# Side-chain changes in an antibody Fv against ubiquitinyl hydrolase 1

The target was ubiquitinyl hydrolase 1 from a viral metagenome: MSCLFNSLSHFIPENSFVLRQKICDYLLENKPIIDGLDTAFVLSMEQPNYIQQMRSTNTWGGGIEIQCACNLWELRVLVRNDRDHGRIIEFIPLSGKVSKTIRLYWTGGHYEPIRESHLEI

The starting Fv, with each chain numbered sequentially, was: VH: EVQLLESGGGLVQPGGSLRLSCAASGFTFSKYPMSWVRQAPGKGLEWVSSIGAYKDGTYYADSVKGRFTISRDNSKNTLYLQMNSLRAEDTAVYYCARLPIPSYFFYVGEPVWGQGTTVTVSS VL: QAVLTQPASLSASPGASASLTCTLRSGINVGRRHIYWYQQKPGSPPQYLLRYFSDSYKQQGSGVPSRFSGSKDASANAGILLISGLQSEDEADYYCMIQQGSAEVFGGGTKLTVL

This is the structural model for those sequences.
């Protein structure tokens, strides 16, 4: 598993391409991702044509897309970040409503789902 | 070393115009959003305008909207503020600032401020 | 109501601690905002001190001594700048800031006097 959307598709009943497009549609509608910040402002600070580039399967997803997934599917997402000494980064819906908790593994180059047997460490 | 150096301030009559410049060095200028912040004599800090790294999206405080224009020339590592229809209340020291890049939970770089350039609007 | 409210002045003795507050307007939750802190000495530009969201998501400015730290008081809806072991050179104006929408919003500033 080498990309975020493939990892999310293990937990959300959508294929990775559809997940990507739904997340991009969420962004295009200027829905919130960071409290107090205009989403269009945030995306303009990241790169030009952010949404159009993100619709391509050649573009890597990141924290913005994780937060979109949290909001869209009421997910709490825990990411183990190997580039930061294995620390856990928590993403929660802006609404605060959580229907499911999922776990991802960031290896420094891709995302992978974490099975329950991996949770002890 | 990251440095920002403002210029173009001066004395101008109400209704006049000035163009401020900010020369940047020590970092990849084209990768960073930038802002102008001003401080009137004896007063606090007031955000004026911001611009994205790729010239996409310019943002203005309500007090300057329609009168001021922020721009950048990435080939010259220079930020600009065109100020038109100046008023006495625009009198301030104007600071150029590098904004951190807003990544979710991971801001890249820290804010850096220039030394400021003084604009005085007086009859 | 101002977006950010800081007391106009605060005094403290050398060697003591000073706790500078930055209260957010009702309707803006301090727990969900990064709070930026700046120091400004007379005749000088503001200098970045630190940014605080939580103990897990914070940043100390380059060269800023560890006696400067950030925190939050959720019950007061306020960001806090703590300066421990106060020194005479800490006498300055201190500003808090949040990003709001597409703007940077500053507090009115607190003048810290070290007596």
């Amino acid at each position: 598993m080498s990309c975020l959307f493939n990892s999310l598709s293990h937990f959300i009943p959508e294929n990775s391409f559809v997940l990507r497009q739904k997340i991009c549609d969420y962004l295009l509608e200027n829905k919130p991702i960071i409290d107090g910040l205009d989403t269009a402002f945030v995306l303009s600070m990241e790169q030009p044509n952010y949404i159009q580039q993100m619709r391509s399967t050649n573009t890597w997803g990141g924290g913005i897309e994780i937060q979109c997934a949290c909001n869209l599917w009421e997910l709490r997402v825990l990411v183990r970040n190997d580039r930061d000494h294995g620390r856990i980064i928590e993403f929660i819906p802006l609404s605060g409503k959580v229907s499911k908790t999922i776990r991802l593994y960031w290896t420094g180059g891709h995302y992978e789902p974490i099975r329950e047997s991996h949770l002890e460490i | 070393e990251v440095q920002l150096l403002e210029s173009g301030g001066g004395l101008v009559q109400p209704g006049g115009s000035l163009r401020l410049s900010c020369a940047a060095s020590g970092f990849t200028f084209s990768k960073y959003p930038m802002s102008w912040v001003r401080q009137a004599p004896g007063k606090g800090l007031e955000w004026v305008s911001s611009i994205g790294a790729y010239k996409d999206g310019t943002y203005y405080a309500d007090s300057v909207k329609g009168r001021f224009t922020i721009s950048r020339d990435n080939s010259k590592n220079t930020l600009y503020l065109q100020m038109n229809s100046l008023r006495a209340e625009d009198t301030a020291v104007y600071y150029c600032a590098r904004l951190p890049i807003p990544s979710y939970f991971f801001y890249v770089g820290e804010p850096v401020w220039g030394q400021g350039t003084t604009v005085t609007v007086s009859s | 109501q101002a977006v950010l409210t800081q007391p106009a002045s605060l005094s403290a003795s050398p060697g003591a601690s000073a706790s500078l507050t930055c209260t957010l307007r009702s309707g803006i939750n301090v727990g969900r905002r990064h709070i930026y802190w700046y120091q400004q000495k007379p005749g000088s530009p503001p200098q970045y001190l630190l940014r605080y969201f939580s103990d897990s998501y914070k940043q100390q400015g380059s060269g800023v001594p560890s006696r400067f730290s950030g925190s939050k008081d959720a019950s007061a809806n306020a960001g806090i700048l703590l300066i421990s072991g106060l020194q005479s050179e800490d006498e300055a104006d201190y500003y808090c800031m949040i990003q709001q929408g597409s703007a940077e919003v500053f507090g009115g500033g607190t003048k810290l006097t070290v007596l």

Every structure, gain, loss and neutral effect described here was computed rather than measured.

## Heavy-chain serine 103 to isoleucine

Heavy-chain Ser103, in CDR-H3, grazed target Glu46. The predicted verdict on isoleucine was detrimental. No reliable pose emerged to explain the loss, and the starting design remained the incumbent.

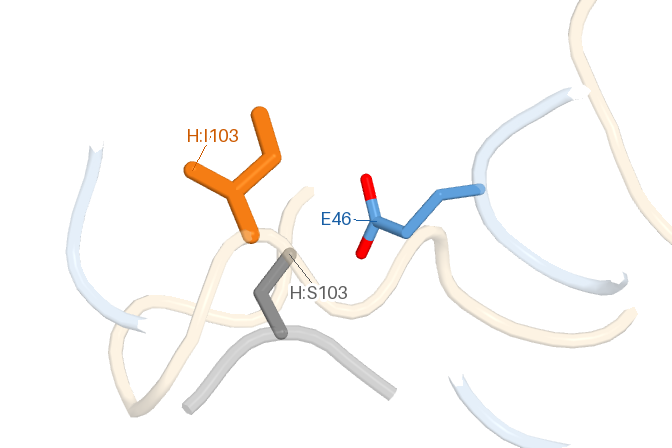
Heavy-chain serine 103 to isoleucine near target Glu46, with the old side chain gray, the new one orange and the target's residues blue. The close-ups each come from a single predicted structure, whose polar contacts are dashed; the text follows the consensus of the predictions, so the two can differ.

## Light-chain arginine 32 to proline

In CDR-L1, light-chain Arg32 formed a salt bridge with target Asp35 and hydrogen-bonded to the backbone of target Leu94. Compared with the incumbent, the proline candidate showed a large loss of predicted affinity. It could not be placed confidently. Proline can make neither bond and may also have distorted the loop.

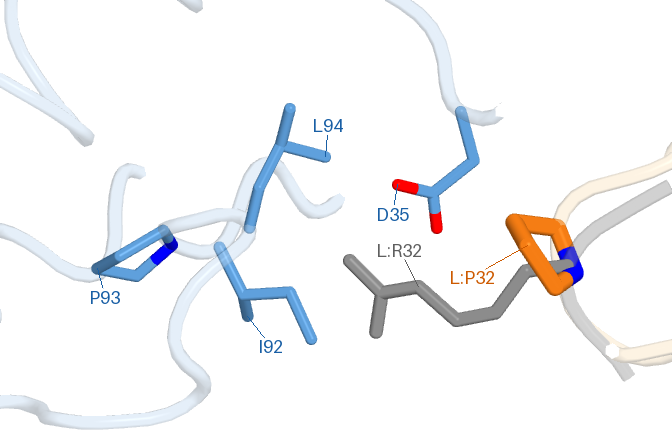
Light-chain arginine 32 to proline, laid onto the incumbent's pose near target Asp35 and Leu94.

## Light-chain tyrosine 57 to aspartate

Light-chain Tyr57, in CDR-L2, rested against target Ile89. Aspartate was predicted to help binding greatly, and this candidate became the incumbent.

The new residue lay against target Ile89 and Glu90 and hydrogen-bonded to the latter's backbone, suggesting that a short acceptor suited this strand better than a bulky ring. The pose also shifted. Heavy-chain Tyr54 reached target Glu46, and heavy-chain Ser103 hydrogen-bonded to that glutamate and met target Ile64, while light-chain Arg32 lost its salt bridge.

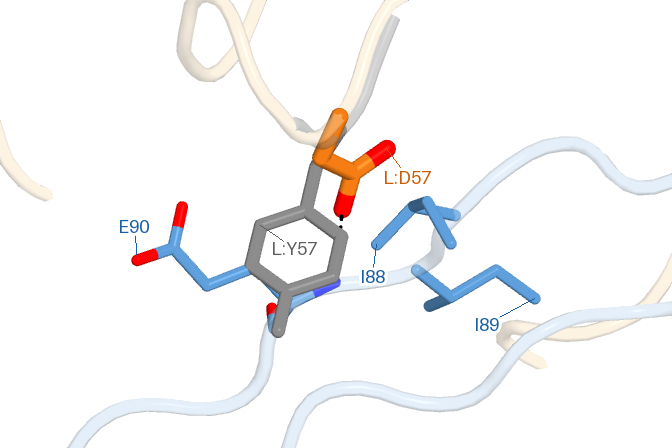
Light-chain tyrosine 57 to aspartate near target Ile88, Ile89 and Glu90, with the old binder laid onto the new pose.

## Light-chain arginine 32 and glycine 101, both to aspartate

Light-chain Arg32 still touched target Asp35 and Leu94, while light-chain Gly101, in CDR-L3, made backbone-to-backbone hydrogen bonds with target Gly36 and Asp38. The candidate was predicted to bind far worse and had no dependable pose. An already acidic target loop may have repelled the added carboxylates, though their separate effects were unknown.

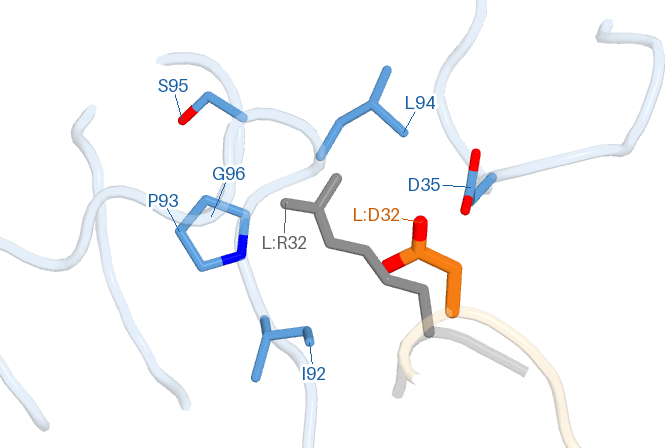
Light-chain arginine 32 to aspartate, laid onto the incumbent's pose near target Asp35, Leu94 and Ser95.

## Light-chain phenylalanine 53 to valine

The ring of light-chain Phe53, in CDR-L2, lay against target Glu90 and Ile92. Valine was computed to be detrimental. It made no lasting target contact, probably for lack of reach. The pose shifted, adding light-chain contacts with target Gly36 and Leu37 but costing heavy-chain contacts with target Glu46 and Ile64.

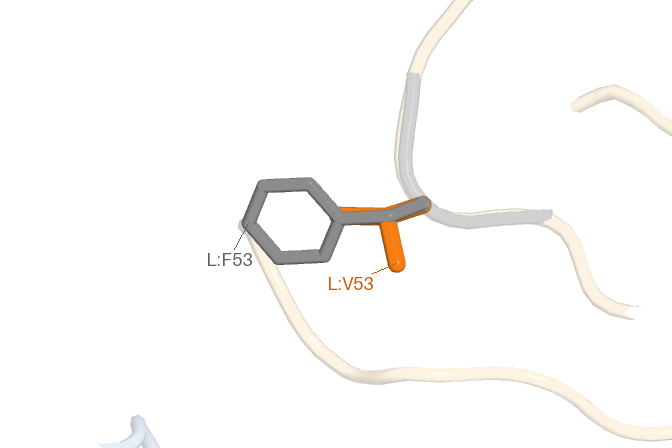
Light-chain phenylalanine 53 to valine, with the old binder laid onto the new pose.

## Heavy-chain aspartate 56 to glycine and light-chain serine 102 to isoleucine

Heavy-chain Asp56, in CDR-H2, touched target Pro48, and light-chain Ser102, in CDR-L3, touched target Phe41. Relative to the incumbent, predicted affinity fell sharply. The pose was uncertain; a loop loosened by glycine or crowding by isoleucine could each have contributed.

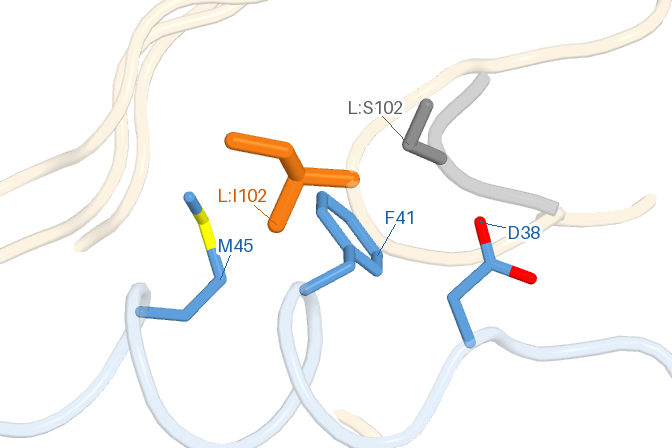
Light-chain serine 102 to isoleucine, laid onto the incumbent's pose near target Asp38, Phe41 and Met45.

## Light-chain serine 54 to alanine

Light-chain Ser54, in CDR-L2, hydrogen-bonded to target Glu90. Alanine hindered modelled binding. It held no steady contact, so the missing hydroxyl was the likely cause. Contacts elsewhere also disappeared, including the salt bridge from light-chain Arg33 to target Asp35.

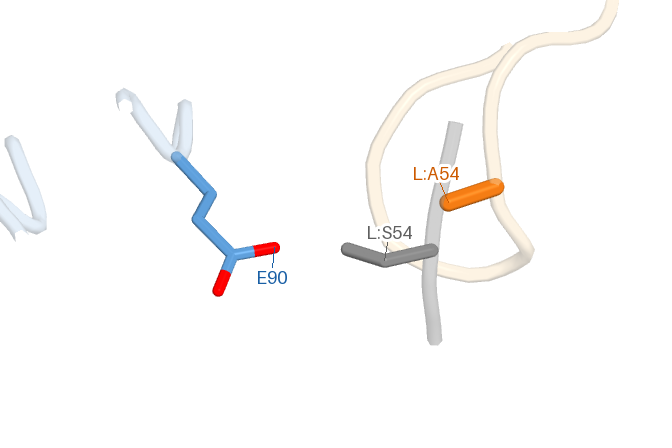
Light-chain serine 54 to alanine beside target Glu90.

## Heavy-chain valine 108 to proline

Heavy-chain Val108, in CDR-H3, had no persistent contact with the target. The proline candidate was expected to bind about as well and was not adopted. Proline likewise stayed unengaged, which probably explained the tolerance, although heavy-chain Tyr104 lost touch with target Glu46.

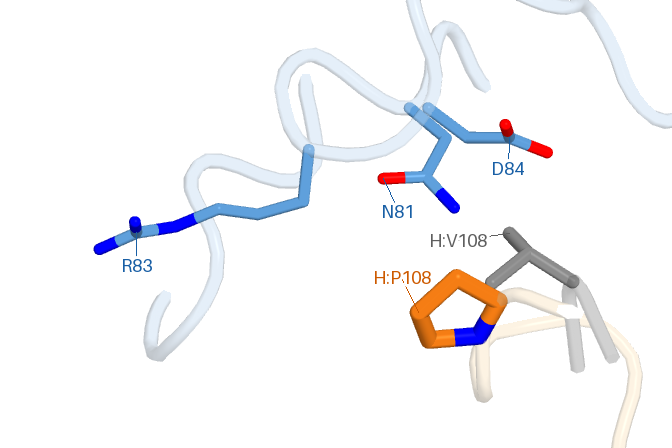
Heavy-chain valine 108 to proline near target Asn81, Arg83 and Asp84.

## Heavy-chain phenylalanine 105 to alanine and light-chain serine 102 to asparagine

Heavy-chain Phe105, in CDR-H3, sat against target Gly63 and Phe91, and light-chain Ser102 against target Phe41. The pair was predicted to be inconsequential, and the incumbent stood. Asparagine preserved serine's contact, whereas alanine only brushed target Arg87 and Ile89. The ring seemed dispensable, unless asparagine offset its loss.

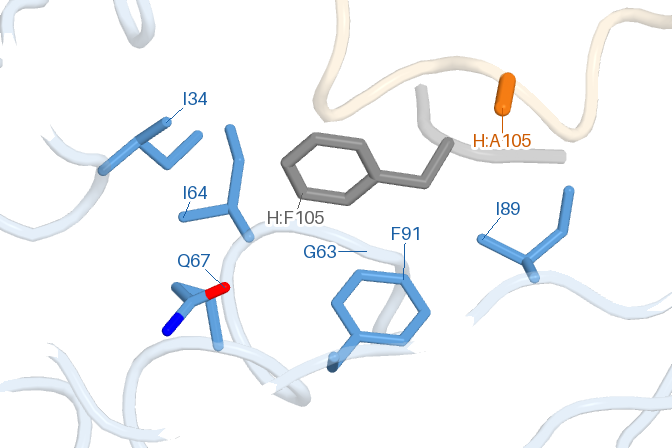
Heavy-chain phenylalanine 105 to alanine near target Gly63, Ile89 and Phe91.

## Heavy-chain phenylalanine 106 to leucine and light-chain arginine 33 to methionine

Heavy-chain Phe106, in CDR-H3, nestled among target Gly62, Ile66, Val79, Ile89, Phe91 and Tyr111. Light-chain Arg33, in CDR-L1, held target Asp35 through a salt bridge and a hydrogen bond to its backbone. The candidate showed much lower computed affinity than the incumbent. No trustworthy pose resulted, and poorer filling of the hydrophobic pocket, loss of the charge pair, or both may have been responsible.

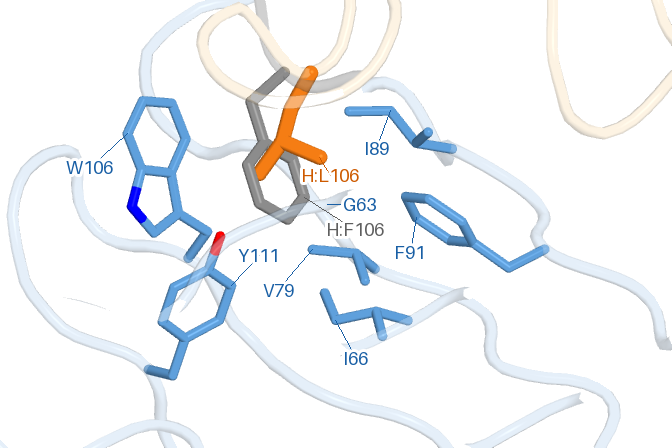
Heavy-chain phenylalanine 106 to leucine among target Ile66, Val79, Ile89 and Phe91.

## Light-chain serine 102 to tryptophan

Light-chain Ser102 abutted Phe41 on a target helix. Tryptophan was predicted to hinder binding severely, and the complex could not be modelled with confidence. Space was probably limited, a reading consistent with the earlier pairs, in which asparagine was tolerated and branched isoleucine accompanied a large loss.

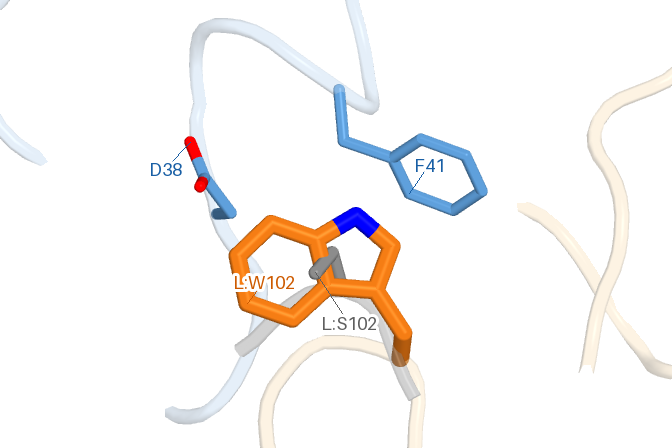
Light-chain serine 102 to tryptophan beside target Asp38 and Phe41.

## Heavy-chain alanine 53 to proline

Heavy-chain Ala53, in CDR-H2, scarcely reached target Met45. The proline candidate was predicted to bind better and became the incumbent. Its ring fitted against target Met45 and Glu46, while heavy-chain Pro102 gained contacts with target Phe41 and Val42. Added nonpolar surface and a stiffer loop plausibly improved the fit at the end of this helix.

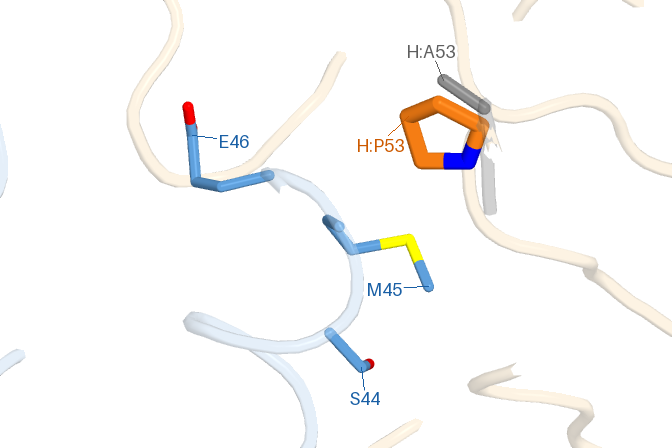
Heavy-chain alanine 53 to proline beside target Ser44, Met45 and Glu46.

## Light-chain arginine 33 to tyrosine and phenylalanine 53 to leucine

Light-chain Arg33 paired with target Asp35, and light-chain Phe53 leaned on target Glu90 and Ile92. The computed verdict was strongly detrimental, and the pose was unresolved. Tyrosine removed a complementary charge and leucine a flat packing surface; either could have mattered.

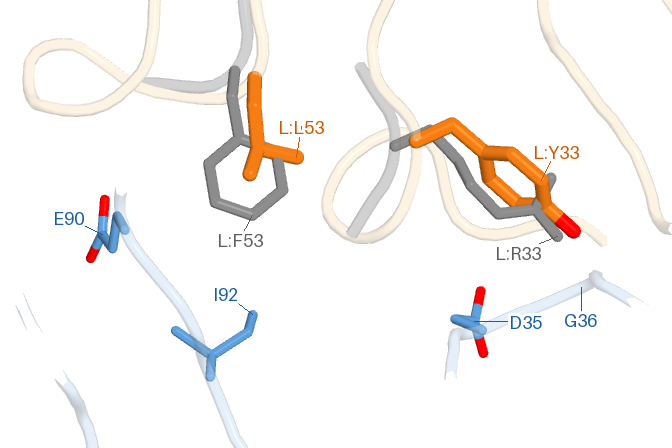
Light-chain arginine 33 to tyrosine and phenylalanine 53 to leucine, laid onto the incumbent's pose near target Asp35, Glu90 and Ile92.

## Heavy-chain serine 103 to isoleucine and tyrosine 104 to leucine

Heavy-chain Ser103 hydrogen-bonded to target Glu46 and touched target Ile64, while its CDR-H3 neighbour Tyr104 now lacked a stable contact. Against the incumbent, the candidate gained predicted affinity, and both changes were kept.

Isoleucine met target Ile34 and Phe91, and leucine met target Val42, Met45 and Ile64. This hydrophobic packing apparently outweighed the lost hydrogen bond and the contacts that heavy-chain Pro102 gave up. Isoleucine alone had been unfavorable in the starting design, so the difference may have come from leucine, the intervening changes, or both.

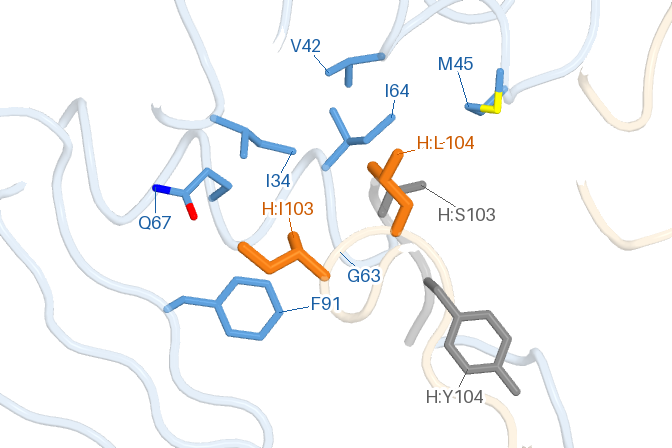
Heavy-chain serine 103 to isoleucine and tyrosine 104 to leucine among target Ile34, Val42, Met45, Ile64 and Phe91.

## Light-chain glycine 101 to valine

The backbone of light-chain Gly101 hydrogen-bonded to those of target Gly36 and Asp38. Valine was expected to hinder binding and was set aside. Only the bond to target Gly36 survived, perhaps because a branched side chain prevented close backbone pairing. Heavy-chain Val108 also lost a contact with target Asp84.

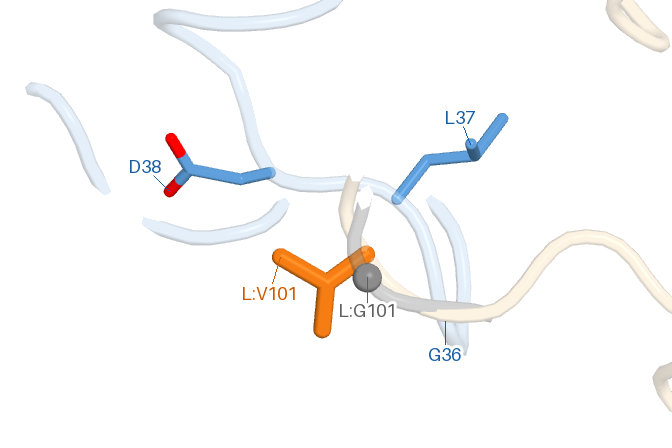
Light-chain glycine 101 to valine beside target Gly36, Leu37 and Asp38.

## Light-chain arginine 33 to glutamine

Light-chain Arg33 still formed its salt bridge with target Asp35. The glutamine candidate was predicted to bind worse. The shorter, neutral side chain merely skimmed the aspartate, and new CDR-L3 contacts with target Gly36, Leu37 and Phe41 apparently did not compensate. The lost charge pair was the likeliest cause, though contacts with target Asp84 and Ile88 also lapsed.

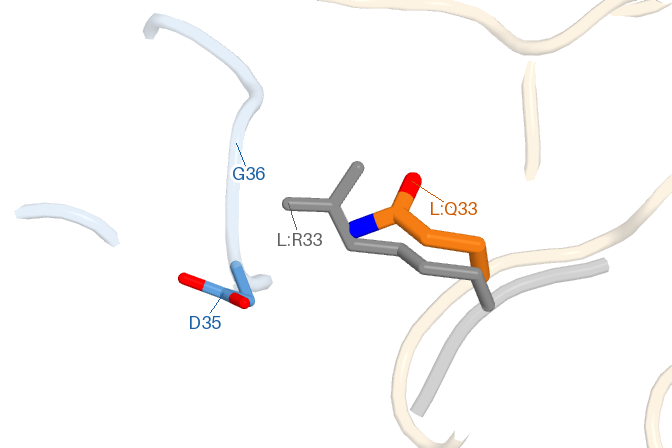
Light-chain arginine 33 to glutamine beside target Asp35 and Gly36.

## The resulting design

The best design overall was: VH: EVQLLESGGGLVQPGGSLRLSCAASGFTFSKYPMSWVRQAPGKGLEWVSSIGPYKDGTYYADSVKGRFTISRDNSKNTLYLQMNSLRAEDTAVYYCARLPIPILFFYVGEPVWGQGTTVTVSS VL: QAVLTQPASLSASPGASASLTCTLRSGINVGRRHIYWYQQKPGSPPQYLLRYFSDSDKQQGSGVPSRFSGSKDASANAGILLISGLQSEDEADYYCMIQQGSAEVFGGGTKLTVL

It carried light-chain tyrosine 57 to aspartate, together with heavy-chain alanine 53 to proline, serine 103 to isoleucine and tyrosine 104 to leucine. Its interface was confidently modelled, and it was predicted to bind far better than the starting Fv.

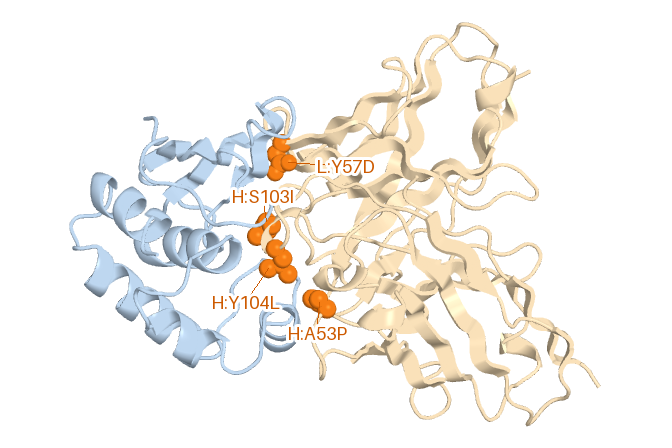
The final complex, with the target pale blue, the binder pale orange and the side chains that differ from the start as orange spheres.

## What the target wanted from a binder

On the heavy chain, the predictions favored nonpolar packing: proline at 53 against target Met45, aliphatic residues together at 103 and 104, and Phe106 retained in the pocket lined by target Ile66, Val79, Ile89 and Phe91. Heavy-chain positions 105 and 108 appeared more permissive when tested.

On the light chain, they favored arginines at 32 and 33 beside target Asp35, and glycine at 101 for backbone pairing. Along the strand bearing target Glu90, they preferred a light-chain aromatic ring at 53, a hydroxyl at 54 and a short hydrogen-bond acceptor at 57. They disfavored proline at light-chain 32, aspartates together at light-chain 32 and 101, and bulky hydrophobic side chains at light-chain 101 or 102.